# A minibinder for ribosome-binding factor A

The target was ribosome-binding factor A from Gammaproteobacteria, a protein that helps the small ribosomal subunit mature.

Target sequence: MKMSKTIKKLNDRLVIAVEKLAVQAKEELPGFARLEHSVKFDLFPGSLLVSCYFETHDDLDKAKSSEKKYQKKLHNMLMKQGILLKEPTHNLKFYVQPKTEQSA

Starting binder, 86 residues: MSKEEIEKEIEEMEKRARKRGFSEEAIEVLKKLYRKIAKIFPDLLEELLKNKKEAEEAVKNMKEWDDLFKAEGLKPLIGIAFLLEN

Computed backbone of the complex, before any changes:
């Protein structure tokens, strides 16, 4: 689907926020691997999902207490840009990284 | 949190915002934000109130989003018009 100029601008702001969070997560959360996000703009804001991946289940377990902190960080960054999430605890989740690239 | 508790906190927020020099337009948007997020992330609005410049920039950005969506004939997904619908 071709994005309008306005939707492209919204997408650019989401990308910037995700990139800033990734820098913070790399510095703060042991075992952090990467952030990914997905969005369907016809279902936005509820369709925004930021997936925070950790190398191991132990890394995830240790980081789990920070999940709400990062949900708040995402919400605050976007709110300053005029973007309100309706249920921010649903927009960011912690996961273990899929094991597709482990040494073989 | 009850409706009465939320409205009481909004009245106190209004007093603080007026004391800090926030515009009436910014205060009305902040009240709507409080109603939407108070039970989920109650401290986010308090953080905006600590920095008048950031809070007024957030409100300005919401108005700009309204203008952008309107100019292209799009249903608002964000901004003040979105807050009014939800």
């Amino acid at each position: 689907m071709k994005m309008s100029k306005t939707i492209k601008k919204l997408n650019d702001r989401l990308v910037i926020a995700v990139e800033k969070l990734a820098v913070q997560a790399k510095e703060e959360l042991p075992g952090f691997a990467r952030l990914e996000h997905s969005v369907k703009f016809d279902l936005f804001p509820g369709s925004l999902l930021v997936s925070c991946y950790f190398e191991t289940h132990d890394d995830l377990d240790k980081a789990k207490s920070s999940e709400k902190k990062y949900q708040k960080k995402l919400h605050n960054m976007l709110m300053k840009q005029g973007i309100l999430l309706k249920e921010p605890t649903h927009n960011l989740k912690f996961y273990v990284q899929p094991k597709t690239e482990q040494s073989a | 949190m009850s409706k009465e508790e939320i409205e009481k906190e909004i009245e106190e927020m209004e007093k603080r915002a007026r004391k800090r020099g926030f515009s009436e337009e910014a205060i009305e948007v902040l009240k709507k934000l409080y109603r939407k997020i108070a039970k989920i992330f109650p401290d986010l609005l308090e953080e905006l109130l600590k920095n008048k410049k950031e809070a007024e920039e957030a409100v300005k950005n919401m108005k700009e989003w309204d203008d952008l969506f309107k100019a292209e004939g799009l249903k608002p997904l964000i901004g003040i018009a979105f807050l009014l619908e939800n």

The site spanned the target's N-terminal helix around Thr6, a loop bearing Phe44, a helix carrying Lys72, His75, Met79 and Lys80, and the loop after it. All structures and binding effects here were computed, not measured. Each variant was built on, and compared with, the best design so far, called the reference.

## The lysine-rich helix and the N-terminal helix

The swaps D43E and E72D together were predicted to be strongly deleterious. Binder Asp43 had formed a salt bridge with target Lys72, and binder Glu72 had hydrogen-bonded to target Ser4 and Thr6. The variant could not be placed reliably. Both charges were preserved, so side-chain reach may have mattered at either position.

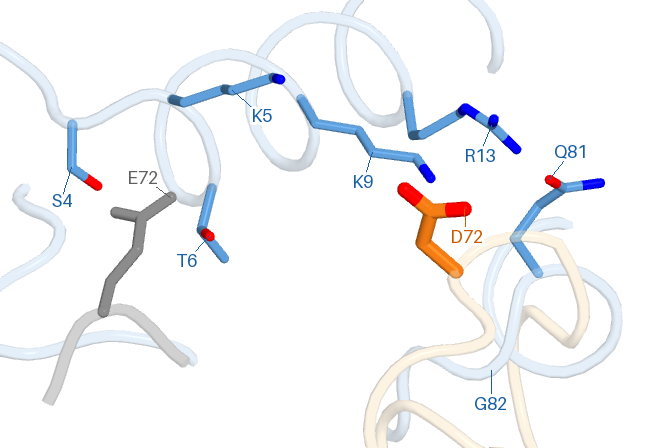
E72D near target Ser4 and Thr6, with the variant laid onto the earlier pose; in close-ups, old side chains are gray, new ones orange and target residues blue. In every panel, a dashed line is a polar contact in that particular model; the text counts only contacts that most of the models share.

With D43F and W65V, the design was far less likely to bind, by the model. Binder Phe43 touched target Lys72 but could not pair with its charge. Binder Trp65 had covered target Thr6, Lys9, Leu10, Gly82 and Ile83 and hydrogen-bonded to the Gln81 backbone; the small valine met only Leu10, Arg13 and Gly82. The pose shifted, and neither swap was kept.

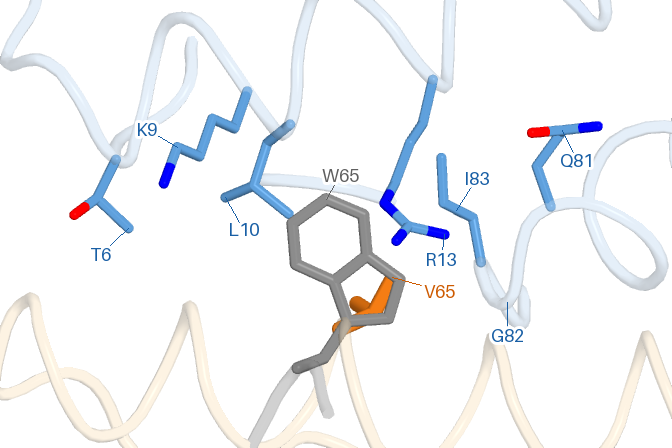
W65V among target Thr6, Lys9, Leu10, Arg13, Gly82 and Ile83.

Combining L33Y with L44F was predicted to be beneficial, and this variant became the reference. Binder Leu33 had offered only nonpolar contact, to target Met79 and Leu84. Tyrosine kept Leu84 and added hydrogen bonds to target His75 and the Leu85 backbone. Binder Phe44 lay against target His75 and Met79, as the leucine had, but left Asn76. Either ring could have supplied the gain.

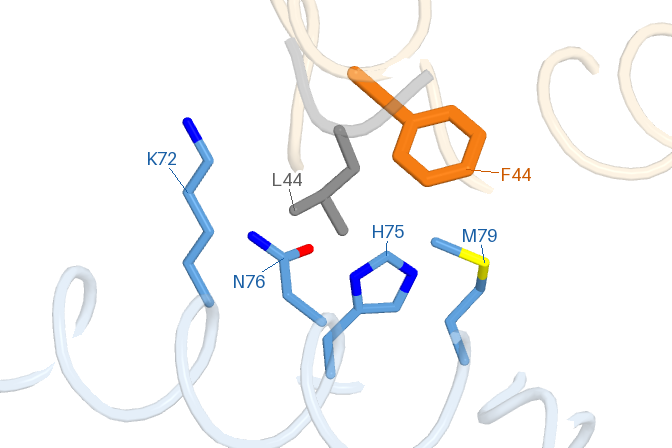
L44F beside target Lys72, His75, Asn76 and Met79.

## The surface around target Leu10 and Gly82

W65L with I78G was predicted to be deleterious. Of the tryptophan's broad footprint, binder Leu65 retained only target Leu10. Binder Ile78 had nestled against target Leu10, Phe44 and Ile83, whereas glycine, lacking a side chain, merely grazed Phe44 and Leu84. Shrinking both residues may have left this nonpolar patch underfilled.

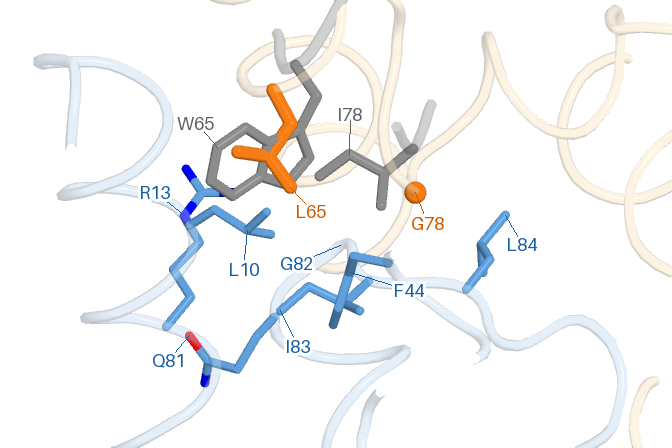
W65L and I78G near target Leu10, Phe44, Gly82 and Ile83.

Pairing R16K with W65L also made binding less likely, by the model. Binder position 16 had no lasting target contact with either side chain. Binder Leu65 traded the tryptophan's contacts for target Arg13 and Gly82, and binder Asn61 and Glu64 engaged Arg13. Meanwhile, binder Phe69 lost target Ile7 and binder Ile40 lost its backbone hydrogen bond to target Lys68. The cost could not be assigned to one swap.

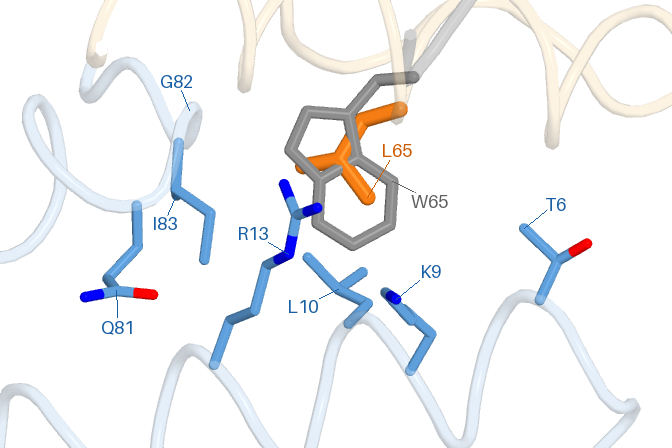
W65L with target Leu10, Arg13, Gln81 and Gly82.

## Binder helix 2 and the contacts around target Thr6

Y34F was predicted to be neutral and was not adopted. Neither ring at binder position 34 made steady contact with the target, so removing the hydroxyl had no evident interaction to disturb.

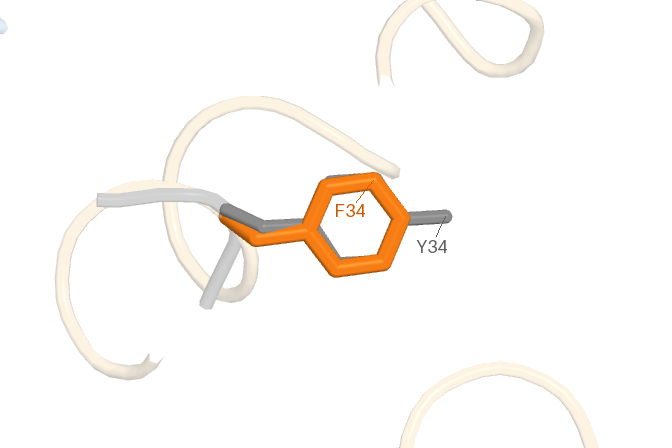
Y34F, with no target residue close enough to draw.

F69L left the design about as likely to bind, by the model. Binder Phe69 had touched target Thr6 and Ile7, while leucine reached only Thr6. Binder Leu74 moved over to Ile7, perhaps compensating. The reference kept its phenylalanine.

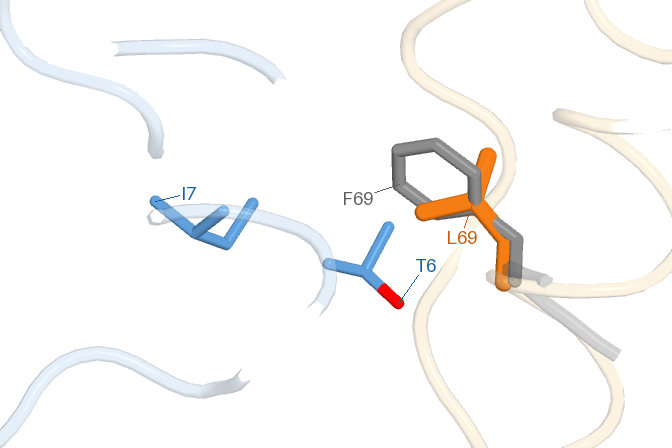
F69L next to target Thr6 and Ile7.

For D43Y plus E72H, the prediction was strongly deleterious, and no trustworthy pose emerged. Binder Asp43 only brushed target Lys72 in this reference, but binder Glu72 still hydrogen-bonded to target Ser4 and to the side chain and backbone of Thr6. A carboxylate suits such donors near the start of a helix, and histidine may have been a poor substitute, though the tyrosine could also have contributed.

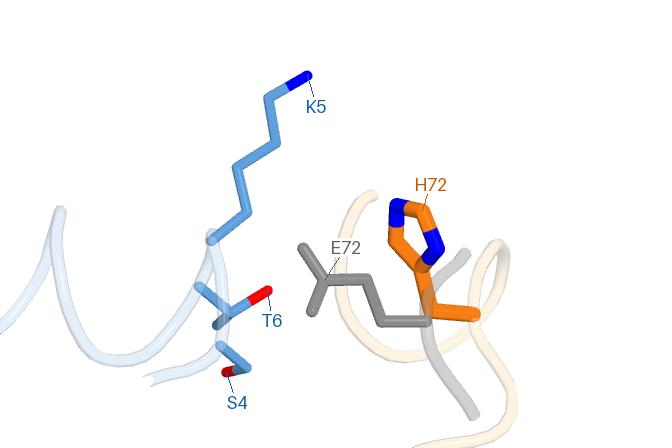
E72H beside target Ser4, Lys5 and Thr6.

The predicted effect of L74Y was neutral. Binder Leu74 had rested on target Thr6, and the longer tyrosine leaned on Ser4 instead. One peripheral contact apparently stood in for another, and the swap was left behind.

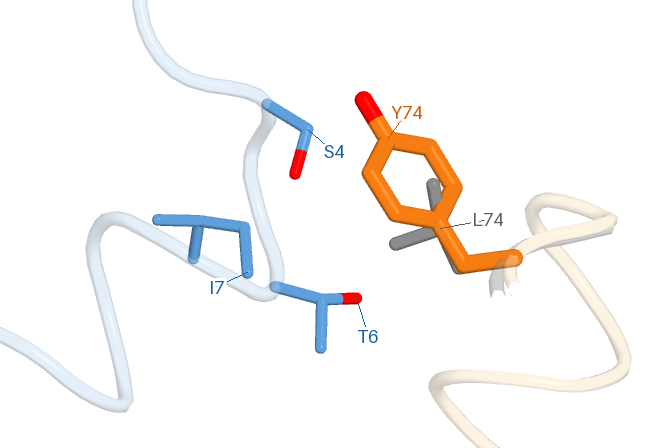
L74Y near target Ser4, Thr6 and Ile7.

I37L was predicted to be deleterious. Binder Ile37 had only skimmed target Leu85 and Lys86, whereas leucine packed against His75 and Pro88. This apparently fuller contact did not explain the loss.

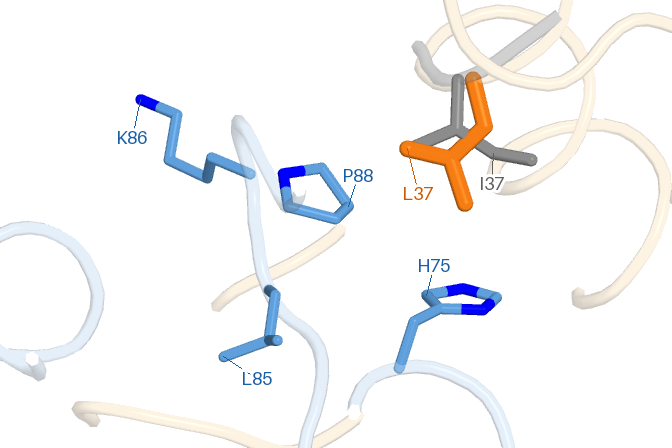
I37L among target His75, Leu85, Lys86 and Pro88.

## Binder helices 2, 4 and 5

V29A combined with W65L was more likely to bind, by the model, and became the reference. Binder position 29 had no steady target contact before or after. Binder Leu65 again gave up the tryptophan's wide coverage for target Arg13 and Gly82. Along binder helix 2, Tyr33 exchanged packing against target His75 for Leu85, Tyr34 reached target Met79, and Lys36 hydrogen-bonded to the target's Lys86 backbone.

Since W65L had fared worse with other partners, its effect seemed to depend on context. The smaller Ala29 may have let helix 2 settle differently, but neither swap was tested alone.

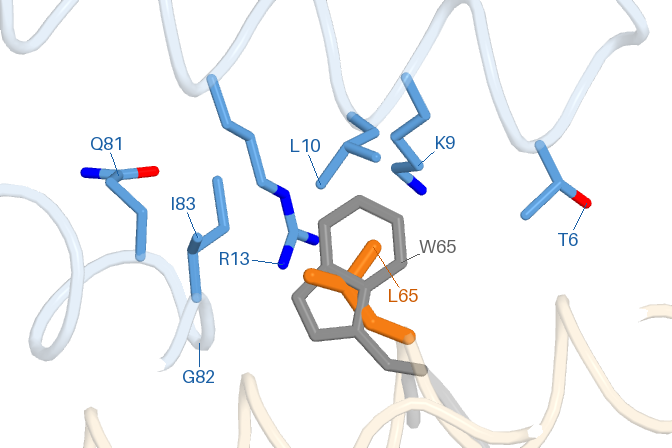
W65L with target Leu10, Arg13, Gly82 and Ile83.

Together, P76Q and L84I were predicted to be neutral and were not kept. Binder positions 76, in a loop, and 84, in helix 5, made no persistent target contact in either form, consistent with their tolerance.

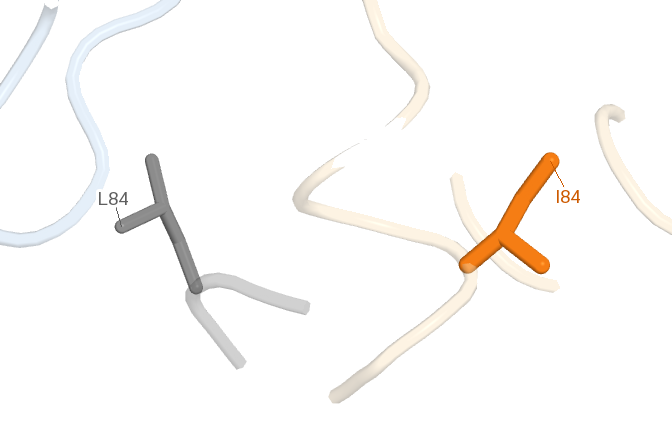
L84I, with the old binder laid onto the new pose and no target residue close enough to draw.

## The flanks of the target's His75 helix

The variant carrying F41L and E57D was much less likely to bind, by the model, and had no dependable pose. Binder Phe41 had spread across target Lys68, Gln71, Lys72, His75, Pro88 and Thr89, while binder Glu57 scarcely reached target Lys80. Losing the broad ring was the likelier cause, although the pair did not isolate it.

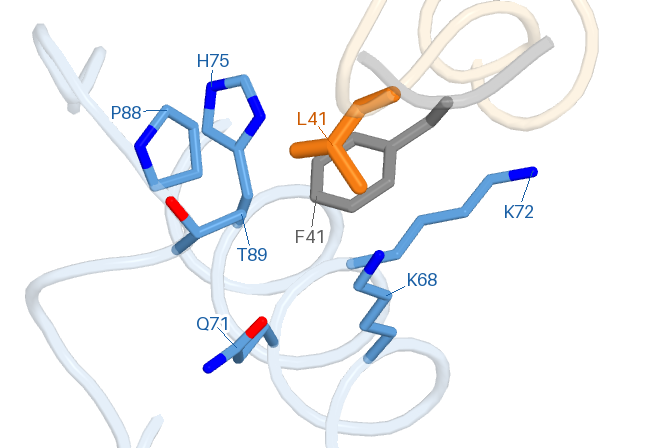
F41L amid target Lys68, Gln71, Lys72, His75 and Pro88.

A large deleterious effect was predicted for E54H with E64L. Binder Glu54 and Glu64 had formed salt bridges with target Lys80 and Arg13, respectively. Histidine still lay against Lys80 and leucine just grazed Arg13, but both bridges were gone, as were binder Lys36's links to target Lys86 and Glu87. Removing negative charge opposite this basic surface plausibly hurt.

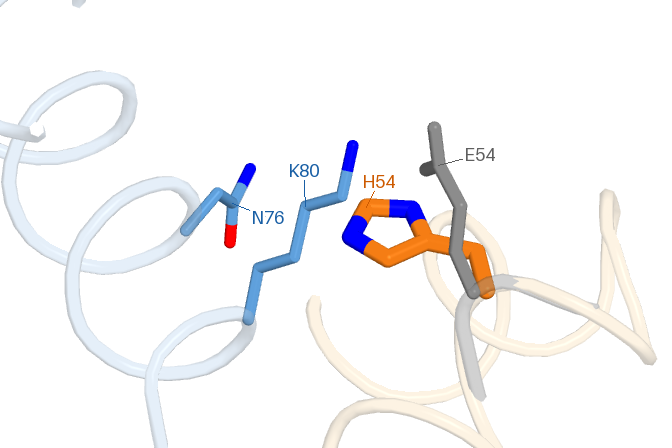
E54H near target Asn76 and Lys80.

I40N with L84I came out neutral in the prediction. Binder Ile40 had touched target Pro88 and made a backbone hydrogen bond to target Lys68; asparagine held neither contact, and binder position 84 stayed out of the interface. New contacts from binder Phe44 to target Lys68 and Gln71 may have offset the losses. The reference was unchanged.

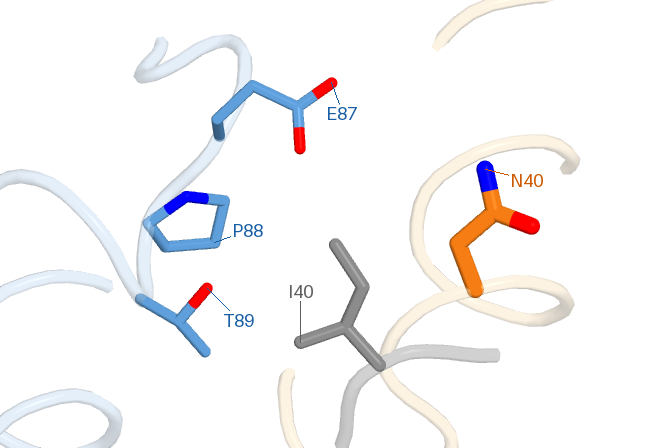
I40N near target Glu87, Pro88 and Thr89.

## The patch around target Met79

Reverting binder position 44 with F44L was predicted to be deleterious. Phenylalanine had covered target His75 and Met79, whereas leucine met Lys72, His75 and Asn76 and missed the methionine. This single swap supported a contribution from Phe44 to the earlier gain, perhaps because a flat ring fitted the histidine and flexible methionine better.

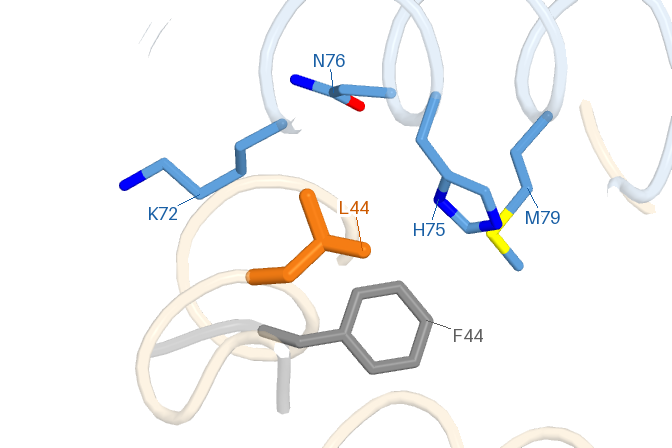
F44L beside target Lys72, His75, Asn76 and Met79.

Y34F, tried on the current reference, was predicted to be beneficial and was carried forward. Binder Tyr34 now lay against target Met79, and phenylalanine touched it only lightly, so the contacts did not explain the gain. Shedding a hydroxyl near a nonpolar surface might have helped, which would fit the neutral result when this position had no steady target contact.

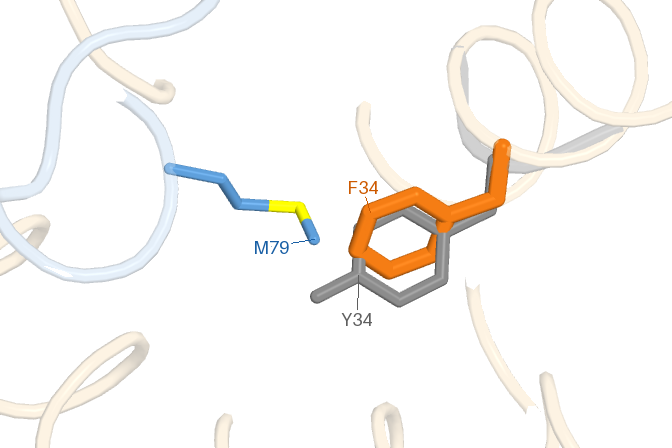
Y34F next to target Met79.

L48Y together with L65K made binding far less likely, by the model, and the complex could not be modelled with confidence. Binder Leu48 had sat against target Met79 and Lys80, and binder Leu65 against target Arg13 and Gly82. Tyrosine may have crowded the first site, or lysine may have been repelled by the arginine at the second.

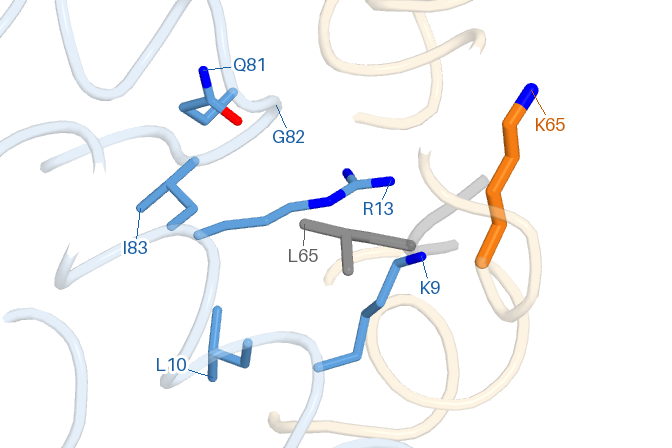
L65K near target Lys9, Arg13 and Gly82, with the variant laid onto the earlier pose.

## The basic residues Lys72 and Arg13 of the target

F41E and E64Q were jointly predicted to be strongly deleterious. Binder Glu41 gained a salt bridge to target Lys72 but abandoned the ring's contacts with Lys68, Gln71, His75 and Pro88. Binder Gln64 held target Arg13 by a hydrogen bond in place of a salt bridge, and binder Phe44 slipped off target Met79. The new charge pair apparently could not repay these losses.

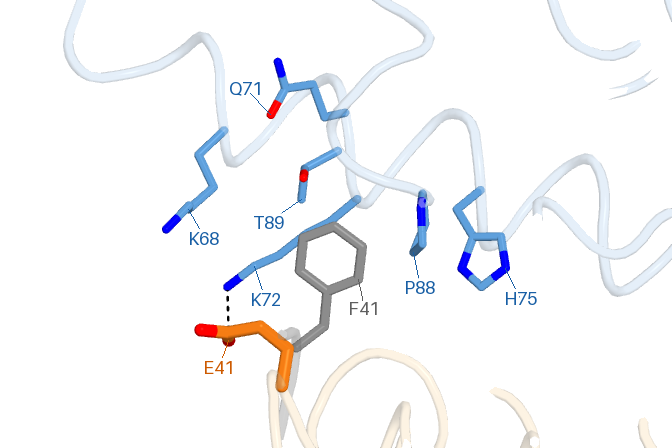
F41E among target Lys68, Gln71, Lys72, His75 and Pro88.

## What the predictions favor

The best design carried V29A, L33Y, Y34F, L44F and W65L. It had a confidently modelled interface and was far more likely to bind than the start, by the model.

Final sequence: MSKEEIEKEIEEMEKRARKRGFSEEAIEALKKYFRKIAKIFPDFLEELLKNKKEAEEAVKNMKELDDLFKAEGLKPLIGIAFLLEN

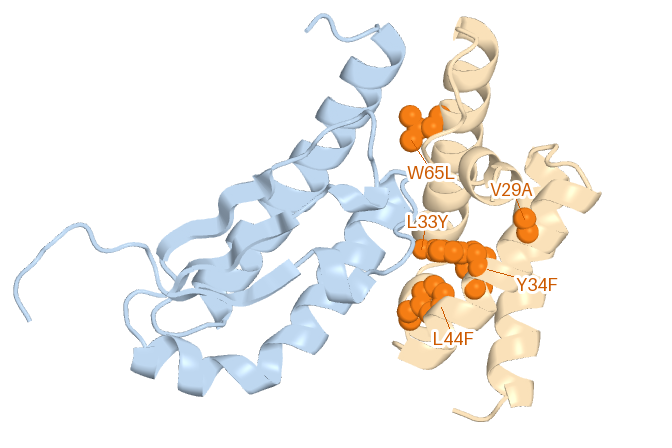
The final complex, with the target pale blue, the binder pale orange and side chains that differ from the start as orange spheres.

The predictions favored aromatic binder residues around the target's His75 helix: Phe41 across Lys68, Lys72 and Pro88, Phe44 over His75 and Met79, and Tyr33 hydrogen-bonding to His75 and the Leu85 backbone. Of these, only Phe44 was tested by a single swap. Nonpolar binder residues filled out the interface, with Leu48 at target Met79 and Ile78 at target Leu10 and Phe44. Isoleucine was preferred to leucine at binder position 37, while Leu65 and Phe34 were favored only in the design that also held Ala29.

Around these, the predictions favored acidic side chains: binder Asp43, Glu54 and Glu64 facing target Lys72, Lys80 and Arg13, and binder Glu72 hydrogen-bonding to target Ser4 and Thr6. Every variant altering one of these fared much worse, though always with a second swap present. Binder positions 40, 69, 74, 76 and 84 tolerated the swaps tried. The changes to avoid, on these predictions, were removing or resizing those acids, replacing the rings at binder positions 41 and 44, and probably stripping the side chain from position 78, enlarging Leu48 or placing a positive charge beside target Arg13.